Mutational analysis of a minibinder against a response regulator receiver

The target was a response regulator receiver from Saccharophagus degradans.

Target sequence: MSVDKRFVVLIVDDDADDVFLARAAAQQAGIPVELISVENGDELYGFLNQKGRYAGVRRPDLILLDLNMPVIDGRQVLQELKQPDGEFRSIPIVVHTTSGSPDDVKFCYEAGANSYLVKSADFNQLKSAMDNLLKYWFVTVYHP

Starting binder sequence: SKLERQKELFKRLQGVWETLLEKYDAAREAGDERGARIYHNMQYDVALKLSAVKARIEEYRAQ

This is the structural model for those sequences.
Amino acid sequence: MSVDKRFVVLIVDDDADDVFLARAAAQQAGIPVELISVENGDELYGFLNQKGRYAGVRRPDLILLDLNMPVIDGRQVLQELKQPDGEFRSIPIVVHTTSGSPDDVKFCYEAGANSYLVKSADFNQLKSAMDNLLKYWFVTVYHP
Amino acid sequence: SKLERQKELFKRLQGVWETLLEKYDAAREAGDERGARIYHNMQYDVALKLSAVKARIEEYRAQ
Repeated sequence: MSVDKRFVVLIVDDDADDVFLARAAAQQAGIPVELISVENGDELYGFLNQKGRYAGVRRPDLILLDLNMPVIDGRQVLQELKQPDGEFRSIPIVVHTTSGSPDDVKFCYEAGANSYLVKSADFNQLKSAMDNLLKYWFVTVYHP
Repeated sequence: SKLERQKELFKRLQGVWETLLEKYDAAREAGDERGARIYHNMQYDVALKLSAVKARIEEYRAQ
């Protein structure tokens, strides 16, 4: 894949501090990506359907999805995106959330999440996780 | 608690600042002026956020 073509990573998370930290980690990672964030399901749907201010923006190559959002539960978003025959089901989804609940982990993998990361309290751990995530999906494996 | 969450955020932001300093130093050593400017600007943004979080911590302690 050409180095000039940047992968698009979409962060779905309503916590501005977590978005800031994830952006800082990705900007320090070795794989350059375009980072876009949305705060809820309505913005996510607008982005994916290229509506309004998202007209002409490329479809994301990977989604980082938080579960705990106040308007629309990330679990519902995951189910909607991974529907059988759904338009967006081939986009890799990595859950990145504060929940370490075994029930949430099991639910997300059964619903079609590609991986599940618990948000770290330590920035160096977040930086390492982000670097590993980007290298795995955009260098190591064939991207769908 | 709100206080404990802000203390945790402050520590995470300090980590960001420290890693950016390492990147800035490396860019300067390599003669990469553009990279050094980028990391310096990011440190400035983090410093503003650190100041805001510190103010919230002091506010919660005063309750």

Nothing was measured in the laboratory, and every structure and effect described here was a computational prediction.

The first candidate, with G15W in the binder's first helix and K49N in its second, appeared to impair predicted binding. Neither it nor the starting binder could be placed reliably on the target, so contacts could not explain the decline. Both mutations were discarded.

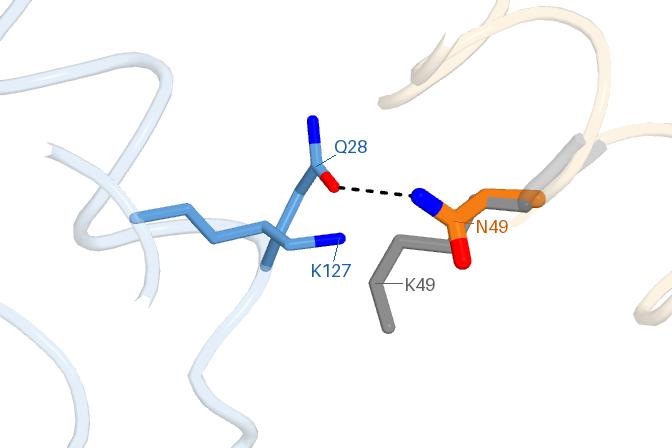
K49N near target Q28 and K127, with the old binder laid onto the new pose, the old side chain gray, the new one orange and target residues blue. These views use one predicted model apiece and draw its polar contacts as dashes; only those that persist from model to model count as bonds in the text.

Modelling suggested that L9I, in the first helix, hindered recognition of the target. The binding mode remained uncertain with either isomer, leaving the result unexplained, and the starting binder stayed the parent sequence.

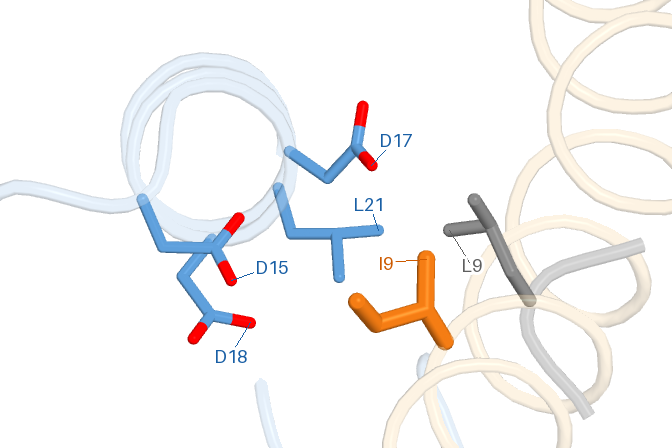
L9I with target D15, D17, D18 and L21.

Following R12M and K49R, the complex was predicted to be far more stable. The binder now adopted a defined position, with M12 of the first helix lying against target L21, S120, A121, D122, F123 and L126. Binder R49 formed a salt bridge with target D17 and rested on F20. The largely nonpolar pocket probably suited methionine better than charged arginine, although this candidate did not separate the two mutations. It became the parent sequence.

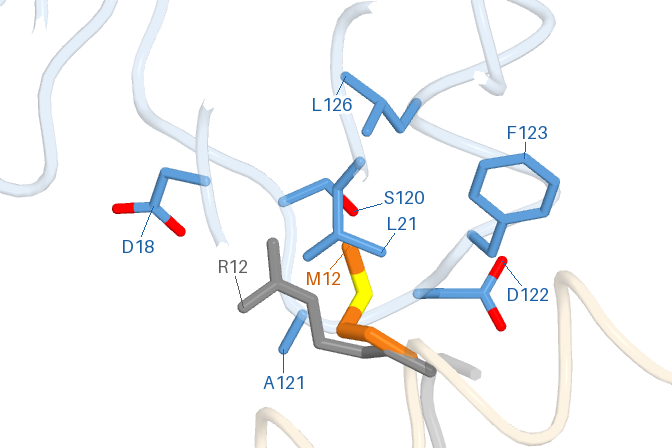
R12M with target D18, L21, S120 to F123 and L126.

T19S, in the first helix, appeared to improve predicted binding. Threonine had contacted target Q28 and hydrogen bonded to K127, whereas serine hydrogen bonded to both and also met target F123. Removing the methyl group may have let the hydroxyl settle between its two partners. The mutation was retained.

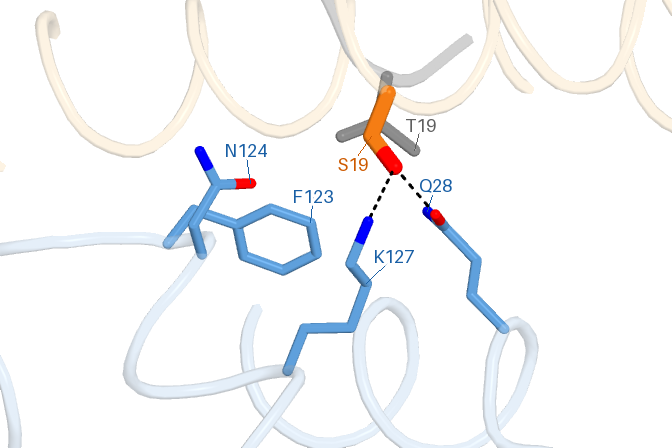
T19S with target Q28, F123, N124 and K127.

Our model suggested that L9N with S19E greatly hindered recognition. Binder N9 kept the contact with target D17 and added L21, while E19 exchanged the hydrogen bond to target K127 for a salt bridge. Elsewhere, binder R5 left its salt bridge with target D15 for T98, K119 and S120, and binder V16 lost target A24. The new charge pair apparently did not offset the other changes, and neither mutation was kept.

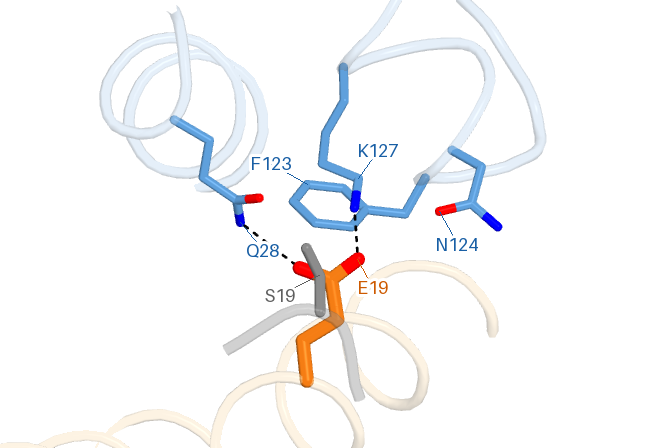
S19E with target Q28, F123, N124 and K127.

Following V16M and K23R in the first helix and M42R in the second, the modelled complex was much less stable. Binder M16 added target F20 to valine's contacts with A24 and F123, R23 gained hydrogen bonds to target Q28, and position 42 still only grazed target Q27. These added contacts did not explain the loss, though crowding at position 16 was one possibility. The parent sequence was unchanged.

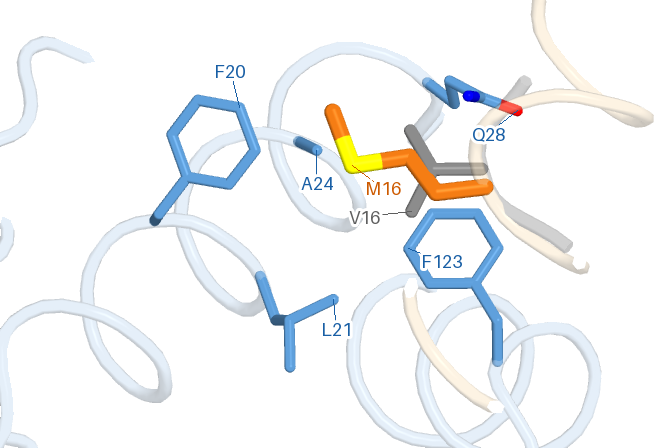
V16M with target F20, L21, A24, Q28 and F123.

Together, E8Q, V16A and R49K appeared to improve predicted binding. In the first helix, Q8 contacted target A121 as glutamate had, and A16 kept target F123 while giving up A24. Binder K49 retained target F20 and formed a salt bridge with D17, which arginine no longer made in the parent sequence. Binder K23, I38 and M42 gained contacts with target Q28, Q27 and A24, respectively. A smaller residue at position 16 may have allowed a closer approach, but its effect was not isolated. All three mutations were carried forward.

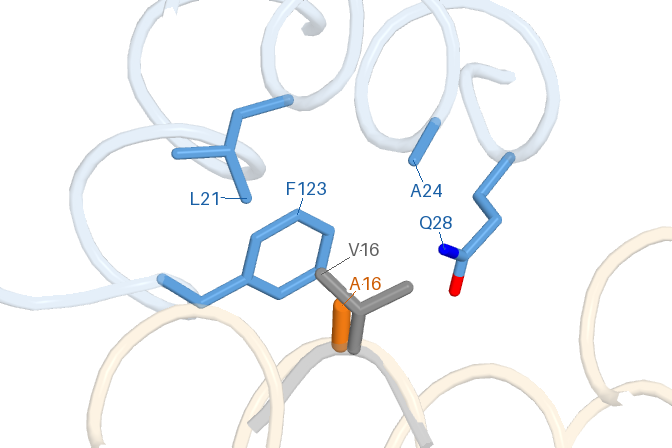
V16A with target L21, A24, Q28 and F123.

Modelling suggested that M12E with K23M severely hindered recognition. Of the target pocket that had surrounded methionine, E12 reached only L21 and A121, and binder M23 lost lysine's hydrogen bond to the target Q28 backbone. Both a carboxylate in nonpolar surroundings and the missing donor were plausible costs. The candidate was dropped.

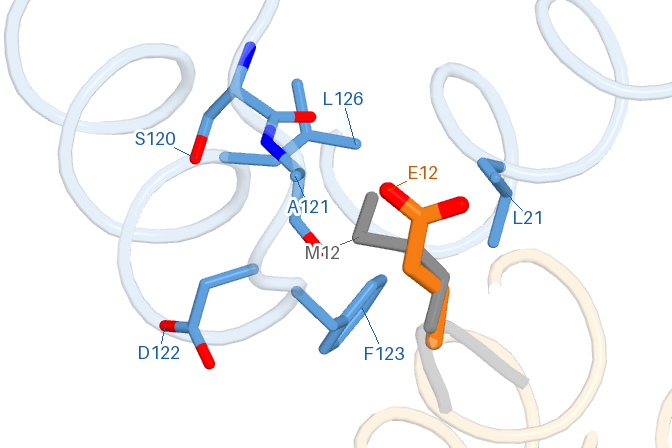
M12E with target L21, S120 to F123 and L126.

Following G15A, the complex was predicted to be about equally stable. Alanine rested on target F123, which glycine had only brushed, and binder L9 gained target L21 while M12 lost target S120. These small changes may have cancelled out, and the parent sequence kept glycine.

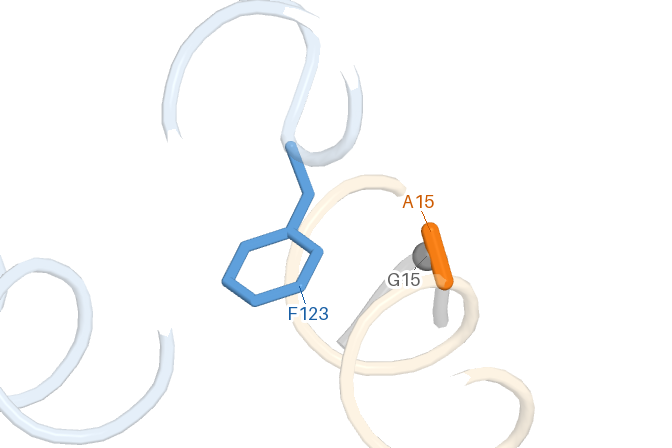
G15A with target F123.

L9I with S19R appeared to impair predicted binding. Isoleucine contacted target D17 as leucine had, but arginine lost serine's hydrogen bonds to target Q28 and K127 and brought a positive charge close to that lysine. Binder I38, M42 and D45 also lost contacts, although R56 gained a salt bridge with target D17. Repulsion and lost hydrogen bonding may have contributed to the decline, and neither mutation was retained.

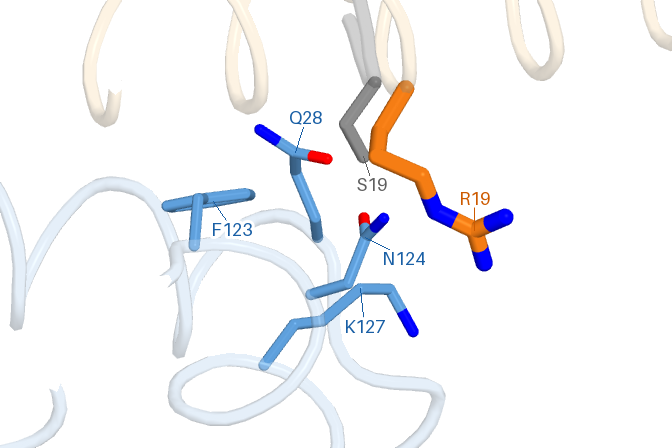
S19R with target Q28, F123, N124 and K127.

Our model suggested that M12Y strongly hindered recognition. Tyrosine reached most of methionine's partners and added hydrogen bonds to the target backbone at S120 and D122, while binder Q8 lost target A121. The contacts alone did not account for so large a decline, but a rigid ring may have fitted the pocket less well than a flexible thioether. Methionine was kept.

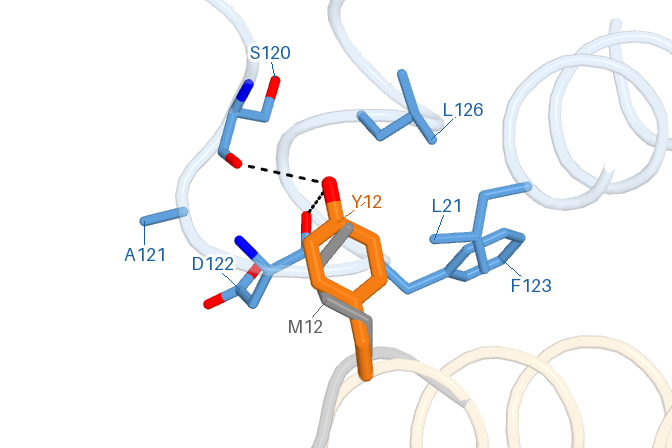
M12Y with target L21, S120 to F123 and L126.

Following M12R, S19D and K23E, the computed complex was far less stable, and the binder no longer had a well-defined position. The mutations put charges in place of the pocket methionine and the serine that bridged target Q28 and K127, and removed the donor to the Q28 backbone. Any of these could have contributed, and all were discarded.

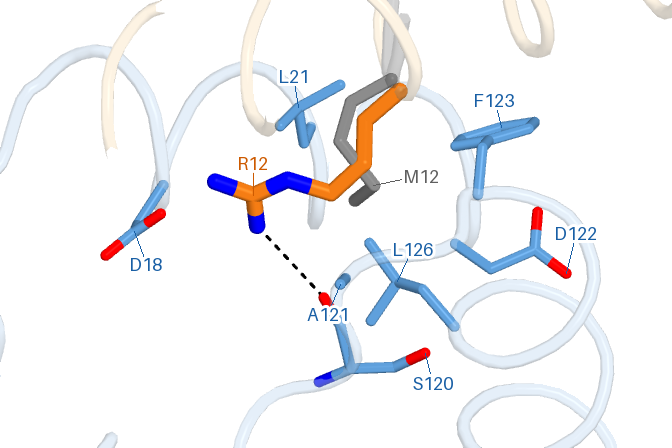
M12R with target D18, L21, S120 to F123 and L126.

Q8V appeared to have little effect on predicted binding. Valine contacted target A121 as glutamine had, suggesting that this contact did not need a polar group, although binder M12 lost target F123. Glutamine remained in the parent sequence.

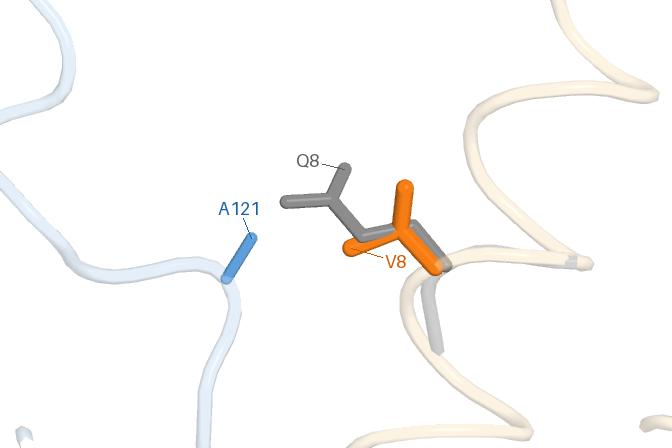
Q8V with target A121.

Modelling suggested that L13V, in the first helix, enhanced recognition. Leucine had lain against target F20, whereas valine only skimmed F20 and L21. Binder L9 gained target L21, the binder A16 backbone hydrogen bonded to target Q28, and K49 packed against target D17, while binder Q8, I38 and M42 lost contacts. The shorter side chain probably allowed its neighbours to seat more favorably. This candidate became the parent sequence.

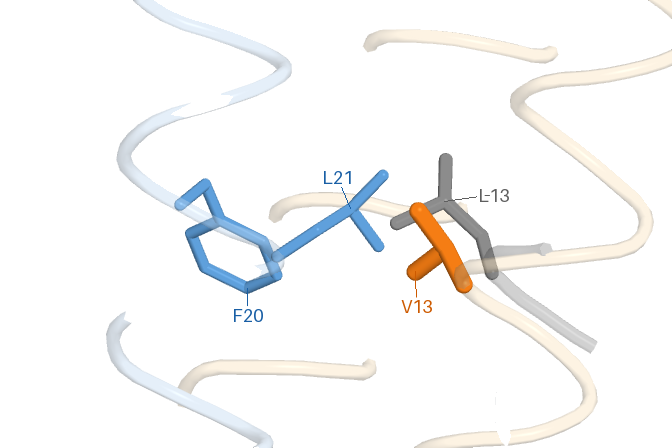
L13V with target F20 and L21.

Following K49R alone, the complex was predicted to be less stable. Arginine preserved the salt bridge with target D17 and the contact with F20, but lacked lysine's close packing against D17. Lysine was retained. The result suggested that the earlier gain from R12M with K49R had come from methionine, although the sequence background differed.

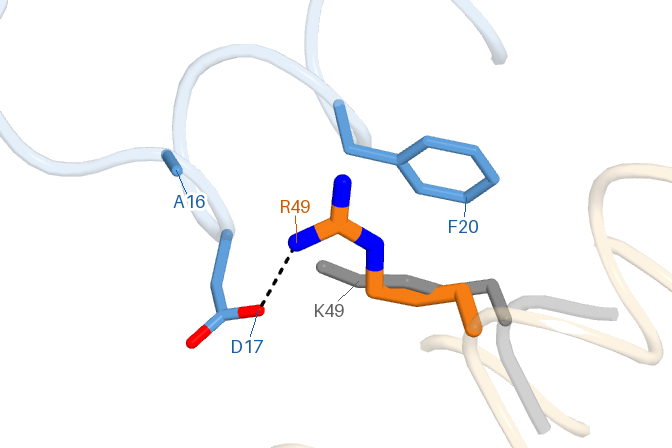
K49R with target A16, D17 and F20.

A16L with M42F appeared to impair predicted binding severely. Leucine added target F20 and A24 but lost the backbone hydrogen bond to target Q28, and position 42 shifted from target Q27 to A24. Binder L20 lost its contact with Q28, and K23 its hydrogen bond to that residue. The extra bulk at either position may have held the binder away from this part of the target. Neither mutation was kept.

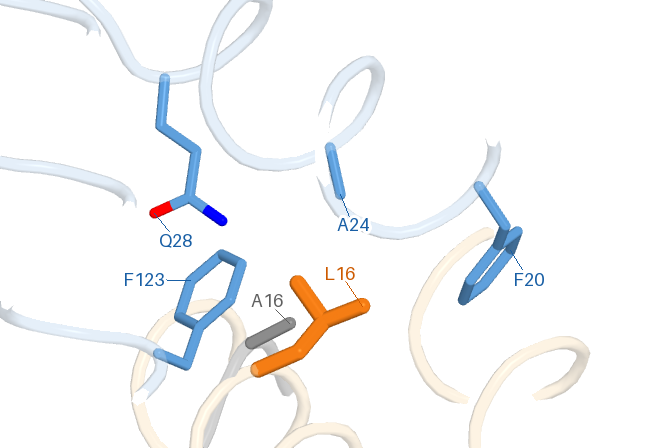
A16L with target F20, A24, Q28 and F123.

Our model suggested that D45E, L48R and K49R, all in the second helix, hindered recognition. Position 45 still only brushed target F20, and position 48 made no persistent contact before or after. Arginine at 49 again lacked lysine's packing against target D17, and binder L9 lost target L21. Given its effect alone, K49R may have been enough to explain the decline. The parent sequence was unchanged.

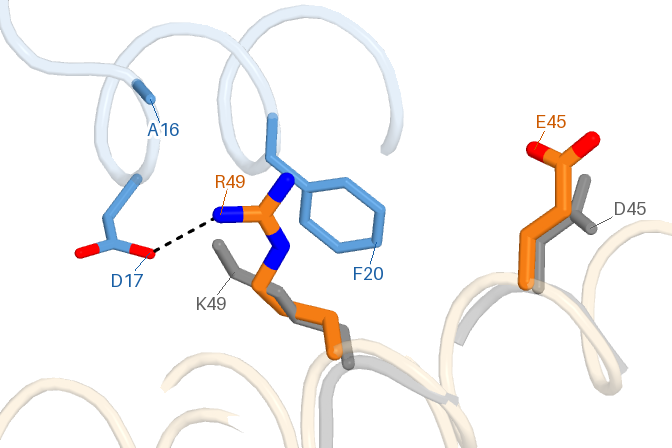
K49R and D45E with target A16, D17 and F20.

The best design overall was the candidate that introduced L13V. It differed from the start by E8Q, R12M, L13V, V16A and T19S, and was predicted to bind far better, with a confidently modelled interface.

Final binder sequence: SKLERQKQLFKMVQGAWESLLEKYDAAREAGDERGARIYHNMQYDVALKLSAVKARIEEYRAQ

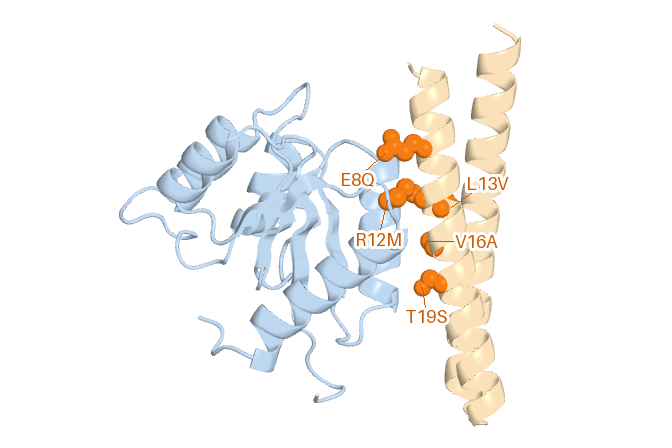
The final complex, with the target pale blue, the binder pale orange and side chains that differ from the start shown as orange spheres.

Overall, the predictions favored a flexible, nonpolar methionine at binder position 12, in the target pocket formed by L21 and S120 to F123. Nearby they favored compact side chains: valine at 13, serine at 19 to hydrogen bond with target Q28 and K127, and probably alanine at 16, which was only changed in combination. Binder L20 and the hydrogen bond donor K23 also engaged target Q28, while nonpolar L9, M42 and V46 met target L21, Q27 and F20, respectively. Positively charged R5, K49 and R56 of the binder complemented the target's acidic patch of D15, D17 and D18, with lysine preferred to arginine at 49.

The predictions disfavored tyrosine at binder position 12, as well as combinations that placed a charge at 12 or 19, enlarged position 16, or replaced L9, K23 or M42. Added contacts alone were a poor guide, since several bulkier candidates made new ones and were still predicted to bind less well.